Tuning an antibody against a Deinococcus DinB-like protein

The target is a DinB-like domain-containing protein from Deinococcus: MTPRISELCALLQEANFDPWESVSSVLHLTGPRAERLKAHILETKQNDWKLIGSVVQVPLPPADLASMLEYELQVLRNLEDSSLDLPLQYCDREMTVAGMIRLSARHSVWHAGQMALKHLD

The starting binder is an antibody Fv: VH: QVQLVQSGAEVKKPGASVKVSCKASGYTFTRYHLNWVRQATGQGLEWMGGMEPKTGKTGYAQKFQGRVTMTTNTAISTAYMELSSLRSEDTAVYYCVRGLLYGPGSSSSNSSSPWGQGTLVTVSS VL: QSVLTQPPSASGTPGQRVTISCSGSSSNIGAYYVSWYQQLPGTAPKLLIYSDDDRPSGVPDRFSGSKSGTSASLAIGGLQSEDEADYYCAAADNNNKKSVVFGGGTRLTVL

Predicted starting complex, target first:
């Protein structure tokens, strides 16, 4: 595992699985709003990895969020370092595979924060 | 422009070897995998193997294991496929392909999954 | 025999919709995205569909891909004479026997 892959895996491990302020830290929350936000996080990650999969060979993403968080790390560990620099078109801008992974992580933590904030009033 | 230009047609005797070249231009050669696919006359497409130019790592289809060698010269952006112990059933058009199975990446890029023009290898006695 | 199964031929008349099937297994179509290639007579194959249902720039929207389970389908609407070609499905395969697998090809005739 190259230094670039290792650093990105550490970032994603924290975003997905850290005990605090991660996606997994809010998976236990229930209710209509929590389930809607979890579904949104899942759908967004599925779309992100489909876009990555258009330029890199990756297996199909799973259908549930808990599995999706594991899938991302398993796939990232096995990516070629050169794959991280492949260009993607995301909305109206070009970014790299690495940039897409970073954006997906930040976006999911943003929504995890929305879920946690509701419980604080 | 992204281009893959292959070496010319070859006629070989059974038992000989052939080495087909594929010169790449218009992109960073080491960023993408290259694949070799062949097609016998009137037949379908058959994947032979692929390689990572940056690392030299190869993966060959089981059918060709032991007979095929894929190499590159990154200094001149050129890939090579060598097939040994040729038989009449090896008569085919041989293609190099960048990013087999993959889409174009970015809409600002006009690169897709480009194929070389093909190299006819005829094996006859 | 090809790992992915396609009908050997298909036909239609101009303006019709034609569908070409591609049948695989859990080790290929069930685990990985499907691509489709068009091969006009005497030319190299050209990518038509990637990621199951996405089209590269320059491919008309009358070409569409879909997948259900371990089967994929290419649909060609508004059939035109220039669509007469051979069509191949392809996917990665997680069996050690092959890493990229193709269908046997479907020869489409426009009557």
């Amino acid at each position: 595992m190259t230094p670039r892959i290792s650093e990105l895996c550490a970032l994603l491990q924290e975003a997905n699985f850290d005990p605090w302020e991660s996606v997994s830290s809010v998976l236990h929350l229930t209710g209509p709003r929590a389930e809607r936000l979890k579904a949104h996080i899942l759908e967004t990650k599925q779309n992100d990895w489909k876009l990555i999969g258009s330029v890199v060979q990756v297996p199909l993403p799973p259908a549930d969020l808990a599995s999706m968080l594991e899938y991302e790390l398993q796939v990232l560990r096995n990516l070629e370092d050169s794959s991280l620099d492949l260009p993607l078109q995301y909305c109206d801008r070009e970014m790299t595979v690495a940039g897409m992974i970073r954006l997906s992580a930040r976006h999911s933590v943003w929504h995890a924060g929305q879920m946690a904030l509701k419980h604080l009033d | 422009q992204v281009q893959l230009v292959q070496s010319g047609a070859e006629v070989k005797k059974p038992g000989a070897s052939v080495k087909v070249s594929c010169k790449a231009s218009g992109y960073t050669f080491t960023r993408y995998h290259l694949n070799w696919v062949r097609q016998a006359t009137g037949q379908g497409l058959e994947w032979m193997g692929g390689m990572e130019p940056k690392t030299g790592k190869t993966g060959y289809a089981q059918k060709f294991q032991g007979r095929v060698t894929m190499t590159t010269n990154t200094a001149i952006s050129t890939a090579y496929m060598e097939l040994s112990s040729l038989r009449s059933e090896d008569t085919a058009v041989y293609y190099c392909v960048r990013g087999l199975l993959y889409g174009p990446g970015s809409s600002s890029s006009n690169s897709s999954s480009p194929w070389g023009q093909g190299t006819l290898v005829t094996v006859s006695s | 025999q090809s790992v992915l199964t396609q009908p050997p031929s298909a036909s239609g008349t101009p303006g019709q919709r034609v569908t070409i099937s591609c049948s695989g297994s859990s080790s290929n179509i069930g685990a990985y995205y499907v691509s489709w290639y068009q091969q006009l007579p005497g030319t190299a194959p050209k990518l038509l569909i990637y990621s199951d249902d996405d089209r590269p720039s320059g491919v008309p929207d009358r070409f569409s891909g879909s997948k259900s389970g371990t089967s994929a389908s290419l649909a060609i609407g508004g059939l035109q004479s220039e669509d007469e070609a051979d069509y191949y499905c392809a996917a990665a395969d997680n069996n050690n026997k092959k890493s990229v697998v193709f269908g046997g090809g479907t020869r489409l005739t426009v009557l």

Every structure and outcome here comes from computation rather than measurement.

Does the antibody bind better with L:Tyr32→Trp? Yes, the prediction improves, and this variant becomes the incumbent, the design that further swaps build on. (H: and L: mark the heavy and light chains, each numbered sequentially; target residues have no prefix.) In CDR-L1, tyrosine rests against Val58 and Pro59. Tryptophan keeps both and adds Gln57, so its broader ring probably covers this target loop more fully.

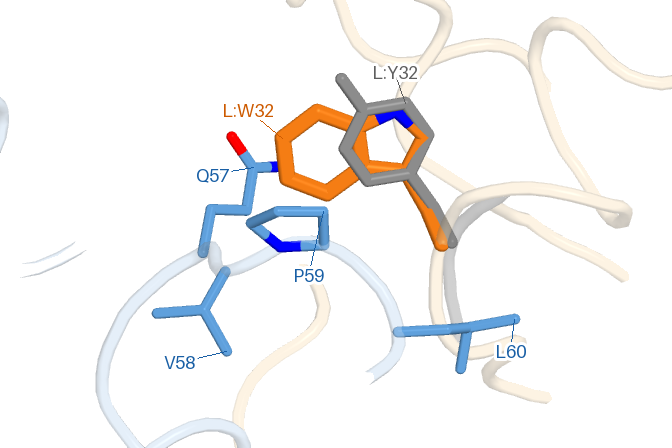
L:Tyr32→Trp beside Gln57, Val58 and Pro59, with the old side chain gray, the new one orange and target residues blue. In every panel, a dashed line is a polar contact in that particular model; the text counts only contacts that most of the models share.

If the incumbent acquires H:Leu100→Tyr/L:Asp53→Asn, which way does predicted binding move? Upward, and both swaps stay. In CDR-H3, leucine has no lasting contact, whereas tyrosine reaches Val55. In CDR-L2, a salt bridge to Lys50 becomes a hydrogen bond. Elsewhere, L:Tyr33 gains Pro61 and H:Gly103 loses a backbone hydrogen bond to Ser54. Added packing may outweigh the polar losses, but neither swap can be credited alone.

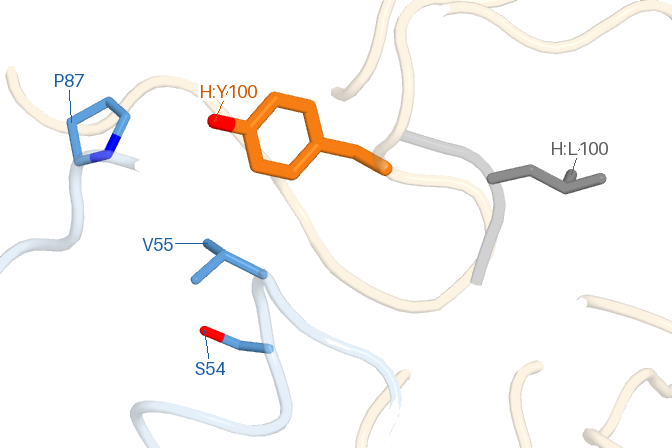
H:Leu100→Tyr near Ser54, Val55 and Pro87, with the old binder laid onto the new pose.

Is L:Asn53→Ser an upgrade or a downgrade? A predicted downgrade. Asparagine hydrogen-bonds to Lys50, while serine only grazes it, probably because it is too short. New contacts elsewhere with Pro87 and Gln57 do not compensate.

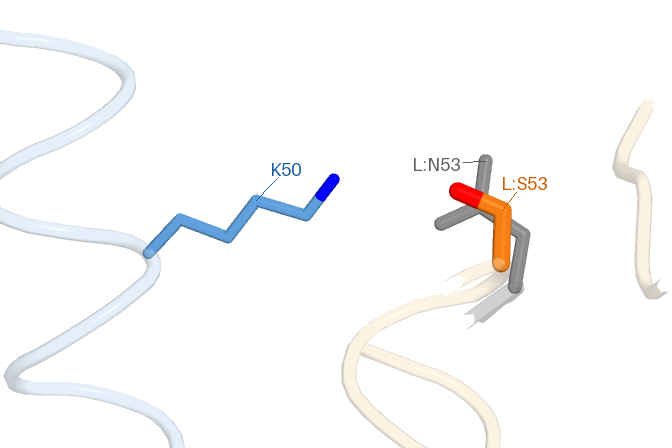
L:Asn53→Ser beside Lys50.

Does H:Tyr102→Gln/L:Ser51→Thr improve binding? Yes, by prediction, making this the new incumbent. The CDR-H3 tyrosine by now only brushes Gln57, so little seems lost when glutamine finds no regular partner. In CDR-L2, threonine's extra methyl group may explain why it touches Ser54 as well as Lys50. H:Tyr100 and H:Pro104 also settle against Ser54, and L:Lys98 gains a backbone hydrogen bond to Gln57. Together the swaps seem to seat the antibody more snugly on this helix.

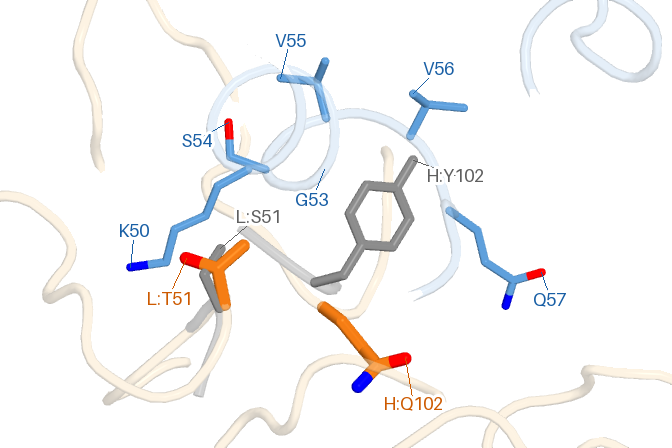
L:Ser51→Thr and H:Tyr102→Gln around Lys50, Ser54 and Gln57.

Where would binding go with H:Ser107→Asn? Probably nowhere: the prediction stays flat and the incumbent stands. This CDR-H3 serine hydrogen-bonds to the backbone of Pro87 and leans on Leu88. Asparagine holds neither contact, which suggests they contribute little.

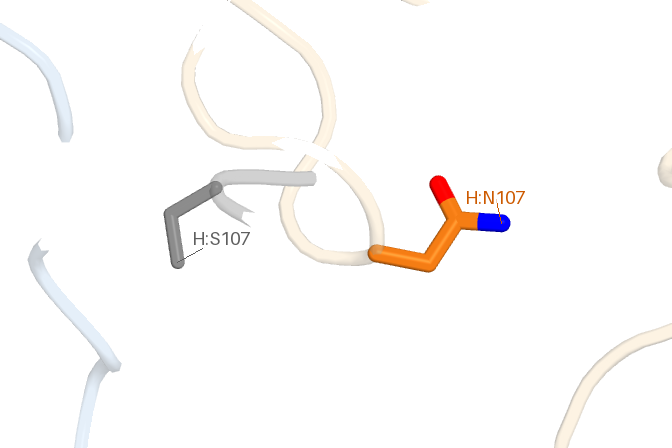
H:Ser107→Asn, with the old binder laid onto the new pose and no target residue near enough to draw.

Is H:Ser107→Asp a step up or down? Neither; it is a computed sideways move, so serine stays. Aspartate also lets go of Pro87 and Leu88, and its negative charge brings no evident benefit or penalty.

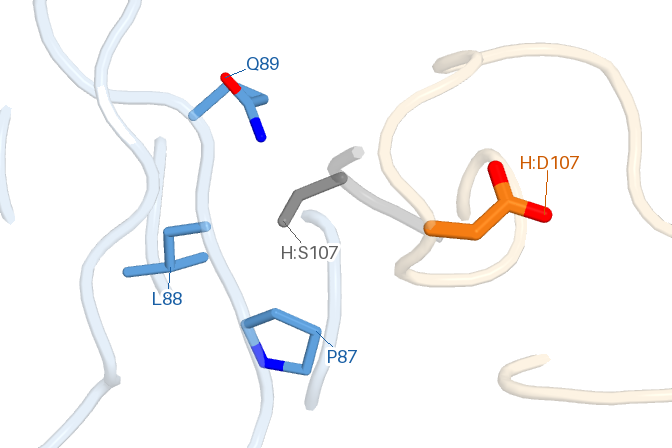
H:Ser107→Asp near Pro87, Leu88 and Gln89.

Does the antibody bind better with H:Lys57→Asp? No, it is predicted to bind worse. The CDR-H2 lysine forms a salt bridge with Glu80, and aspartate puts a like charge there instead, so repulsion is the likely cause. CDR-H1 picks up contacts with Leu86 and Glu80, but H:Tyr100 loses Ser54 and Val55, and L:Thr51 loses Ser54.

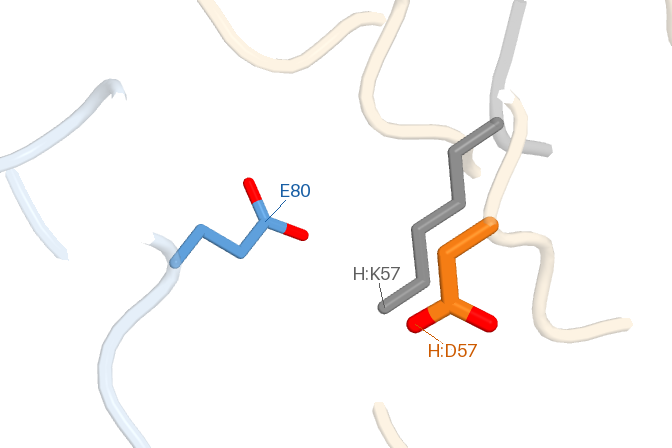
H:Lys57→Asp beside Glu80.

Suppose the incumbent takes on H:Tyr100→Gln/L:Thr51→Ser: which way does binding move? Downward, the prediction says. Tyrosine lies along Ser54 through Gln57. Glutamine keeps all but Ser54 and adds hydrogen bonds to the backbones of Gly53, Val56 and Gln57. The light-chain serine keeps Lys50 but also drops Ser54. New hydrogen bonds must pay for displacing water, and here they may not repay the lost packing, though the two swaps cannot be separated.

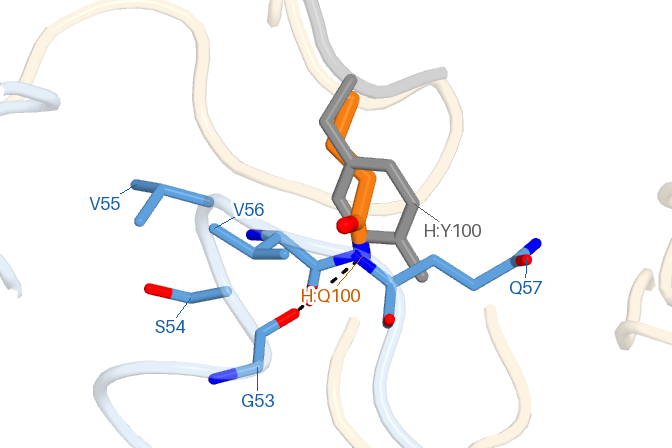
H:Tyr100→Gln along the stretch from Gly53 to Gln57.

Is H:Gly103→Tyr/L:Tyr33→Trp an upgrade or a downgrade? A large predicted downgrade. In CDR-L1, tryptophan meets Lys50, Leu60 and Pro61 just as tyrosine does. In CDR-H3, glycine skims Ser54 and its replacement skims Gln57, while H:Tyr100 loses Val56 and Gln57. A bulky residue in place of flexible glycine may reshape the loop, though the tryptophan could share the blame.

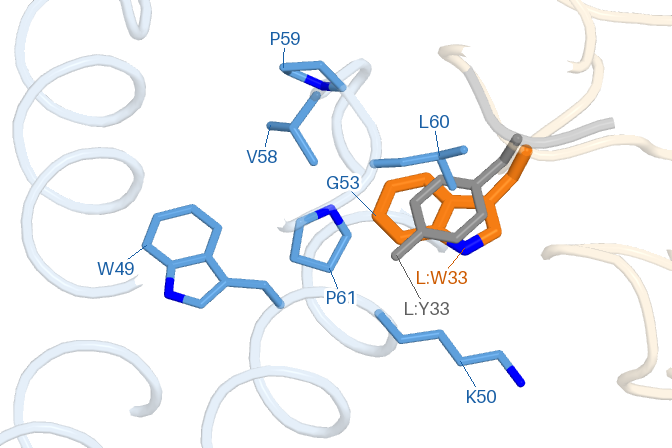
L:Tyr33→Trp among target residues including Lys50, Leu60 and Pro61.

Does H:Gly103→Asn/L:Ala31→Val strengthen binding? No, the prediction is far worse. The swapped residues' own contacts do not explain it: asparagine grazes Ser54 as glycine does, and the CDR-L1 valine keeps alanine's backbone hydrogen bond with Leu60. However, H:Tyr100 and H:Pro104 come off Ser54 and L:Tyr33 comes off Pro61, hinting that added bulk shifts the loops.

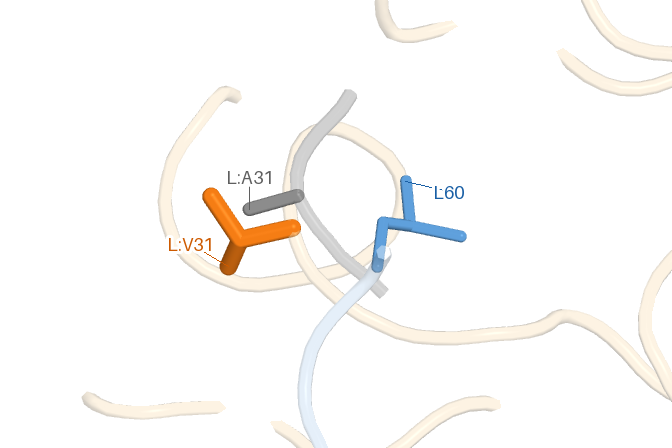
L:Ala31→Val beside Leu60.

Where would H:Ser107→Met/L:Trp32→His take binding? Downward, as modelled. Methionine gives up Pro87 and Leu88. Histidine trades tryptophan's cover of Gln57, Val58 and Pro59 for glancing contact with Gln57 and Leu60, and L:Tyr33 loses Pro61. Since other swaps of H:Ser107 are tolerated, the smaller ring is the likelier cause.

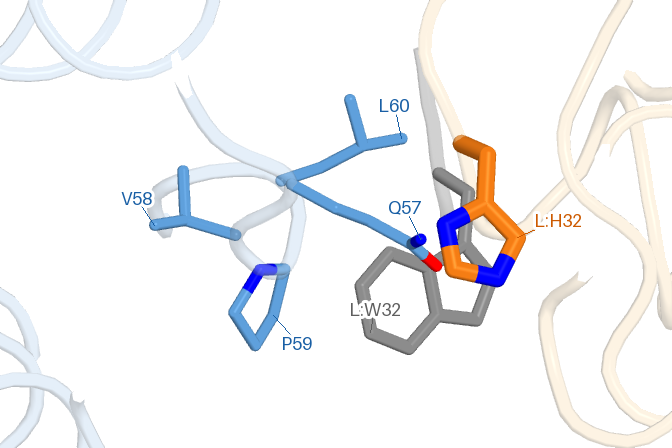
L:Trp32→His beside the loop from Gln57 to Leu60.

Is H:Tyr100→Gly a gain or a loss? A predicted loss. Glycine keeps none of the packing on Ser54, Val55, Val56 and Gln57, and H:Pro104 slips off Ser54 too. This single swap shows that the tyrosine matters to the prediction, probably by covering the helix end and perhaps by steadying CDR-H3.

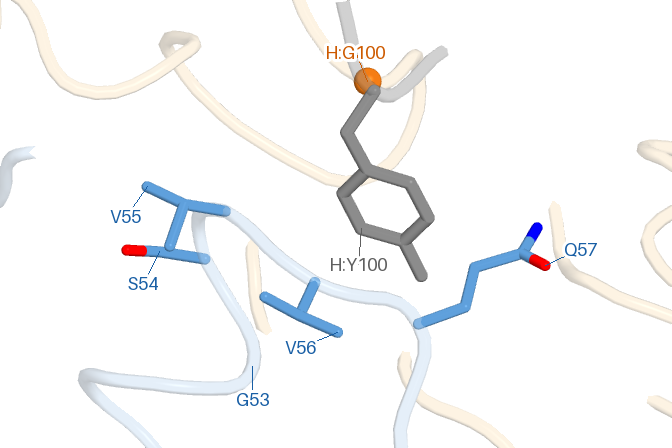
H:Tyr100→Gly along the stretch from Gly53 to Gln57.

Does the antibody bind better with H:Gly103→Ser/L:Trp32→Asp? No, computed binding is far worse. Serine engages Ser54 more than glycine does, packing against it and hydrogen-bonding to its backbone, but H:Tyr100 and H:Pro104 lose that residue. Aspartate only brushes the loop that tryptophan covers, and L:Tyr33 loses Pro61. A small charged group seems ill suited to nonpolar Val58 and Pro59, although either swap could contribute.

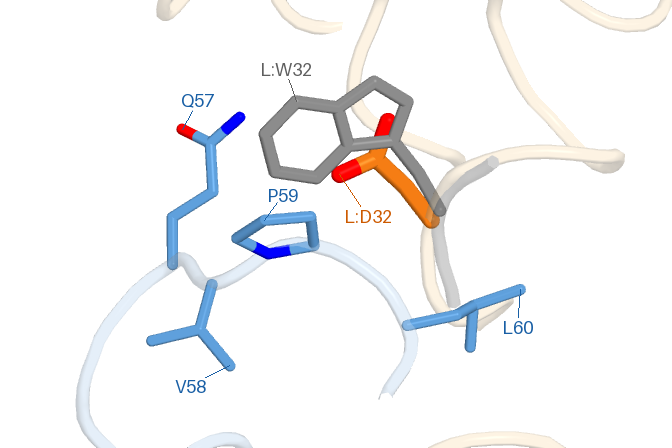
L:Trp32→Asp beside Gln57, Val58, Pro59 and Leu60.

If the incumbent acquires H:Ser107→Glu/L:Ile29→Arg, which way does binding move? Sharply downward, by prediction. Glutamate loses Pro87 and Leu88, and arginine loses isoleucine's faint touch on Leu60. Contacts from H:Pro104 to Ser54, L:Tyr33 to Pro61 and L:Lys98 to Gln57 also vanish. The isoleucine may support CDR-L1 from within, a role that a long charged side chain would fill poorly, but no variant isolates it.

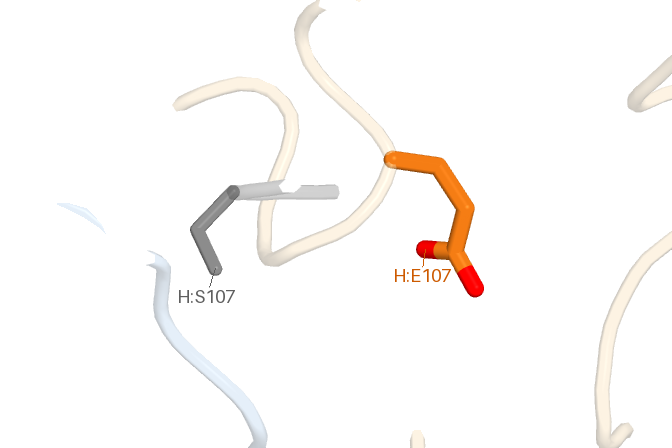
H:Ser107→Glu, with the old binder laid onto the new pose and no target residue near enough to draw.

Is H:Ser107→Ala an upgrade or a downgrade? Neither; predicted binding is about the same, and the incumbent stays. Alanine rests on Pro87 but lacks serine's hydrogen bond and its contact with Leu88, again suggesting that the hydroxyl is dispensable.

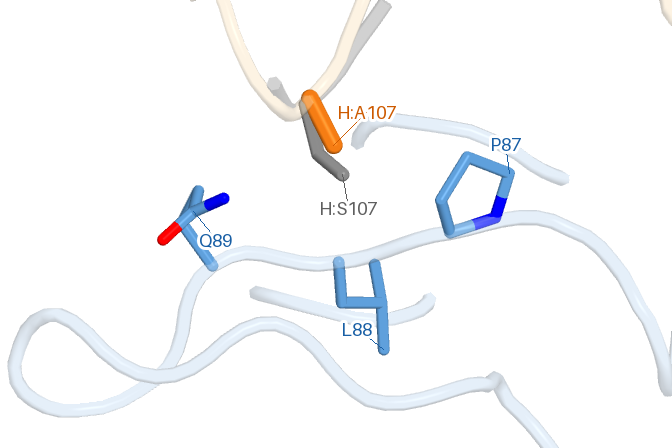
H:Ser107→Ala near Pro87, Leu88 and Gln89.

Does H:Pro104→Ser improve binding? No, it is expected to weaken it. This CDR-H3 proline sits against Ser54. Serine makes a backbone-to-backbone hydrogen bond there instead, and H:Tyr100 loses its own Ser54 contact. Proline's rigid ring may both supply packing and hold the loop in shape.

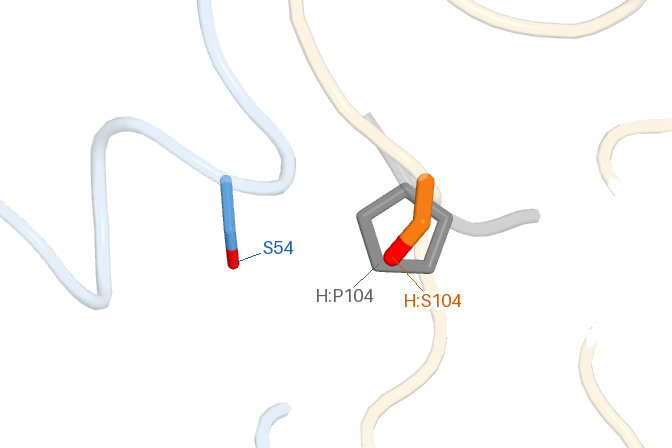
H:Pro104→Ser beside Ser54.

The best design overall carries H:Leu100→Tyr/H:Tyr102→Gln/L:Tyr32→Trp/L:Ser51→Thr/L:Asp53→Asn. It is predicted to bind far better than the start, with a confidently modelled interface. Its sequence is: VH: QVQLVQSGAEVKKPGASVKVSCKASGYTFTRYHLNWVRQATGQGLEWMGGMEPKTGKTGYAQKFQGRVTMTTNTAISTAYMELSSLRSEDTAVYYCVRGYLQGPGSSSSNSSSPWGQGTLVTVSS VL: QSVLTQPPSASGTPGQRVTISCSGSSSNIGAWYVSWYQQLPGTAPKLLIYTDNDRPSGVPDRFSGSKSGTSASLAIGGLQSEDEADYYCAAADNNNKKSVVFGGGTRLTVL

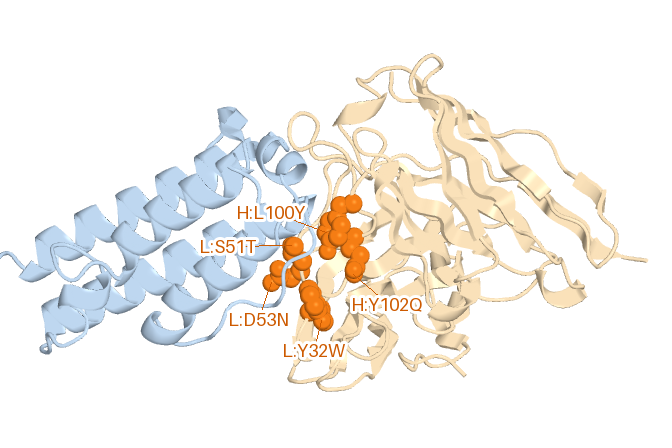
The final complex, with the target pale blue, the binder pale orange and side chains that differ from the start as orange spheres.

For this target, the predictions favor close packing along the helix and loop from Lys50 to Pro61. That means large aromatics, with L:Trp32 over Gln57 through Pro59 and H:Tyr100 over Ser54 through Gln57, alongside the compact H:Pro104 and probably L:Thr51 at Ser54. They also favor a polar side chain long enough to reach Lys50, as L:Asn53 does, and a positive charge facing Glu80, as H:Lys57 provides. H:Ser107 tolerates alanine, asparagine or aspartate.

The predictions disfavor shrinking those aromatics, placing another acid beside Glu80, or trading packing around Ser54 for hydrogen bonds. H:Gly103 and L:Ile29 look best left alone, since every variant replacing either fares far worse, although each of those also carries a second swap.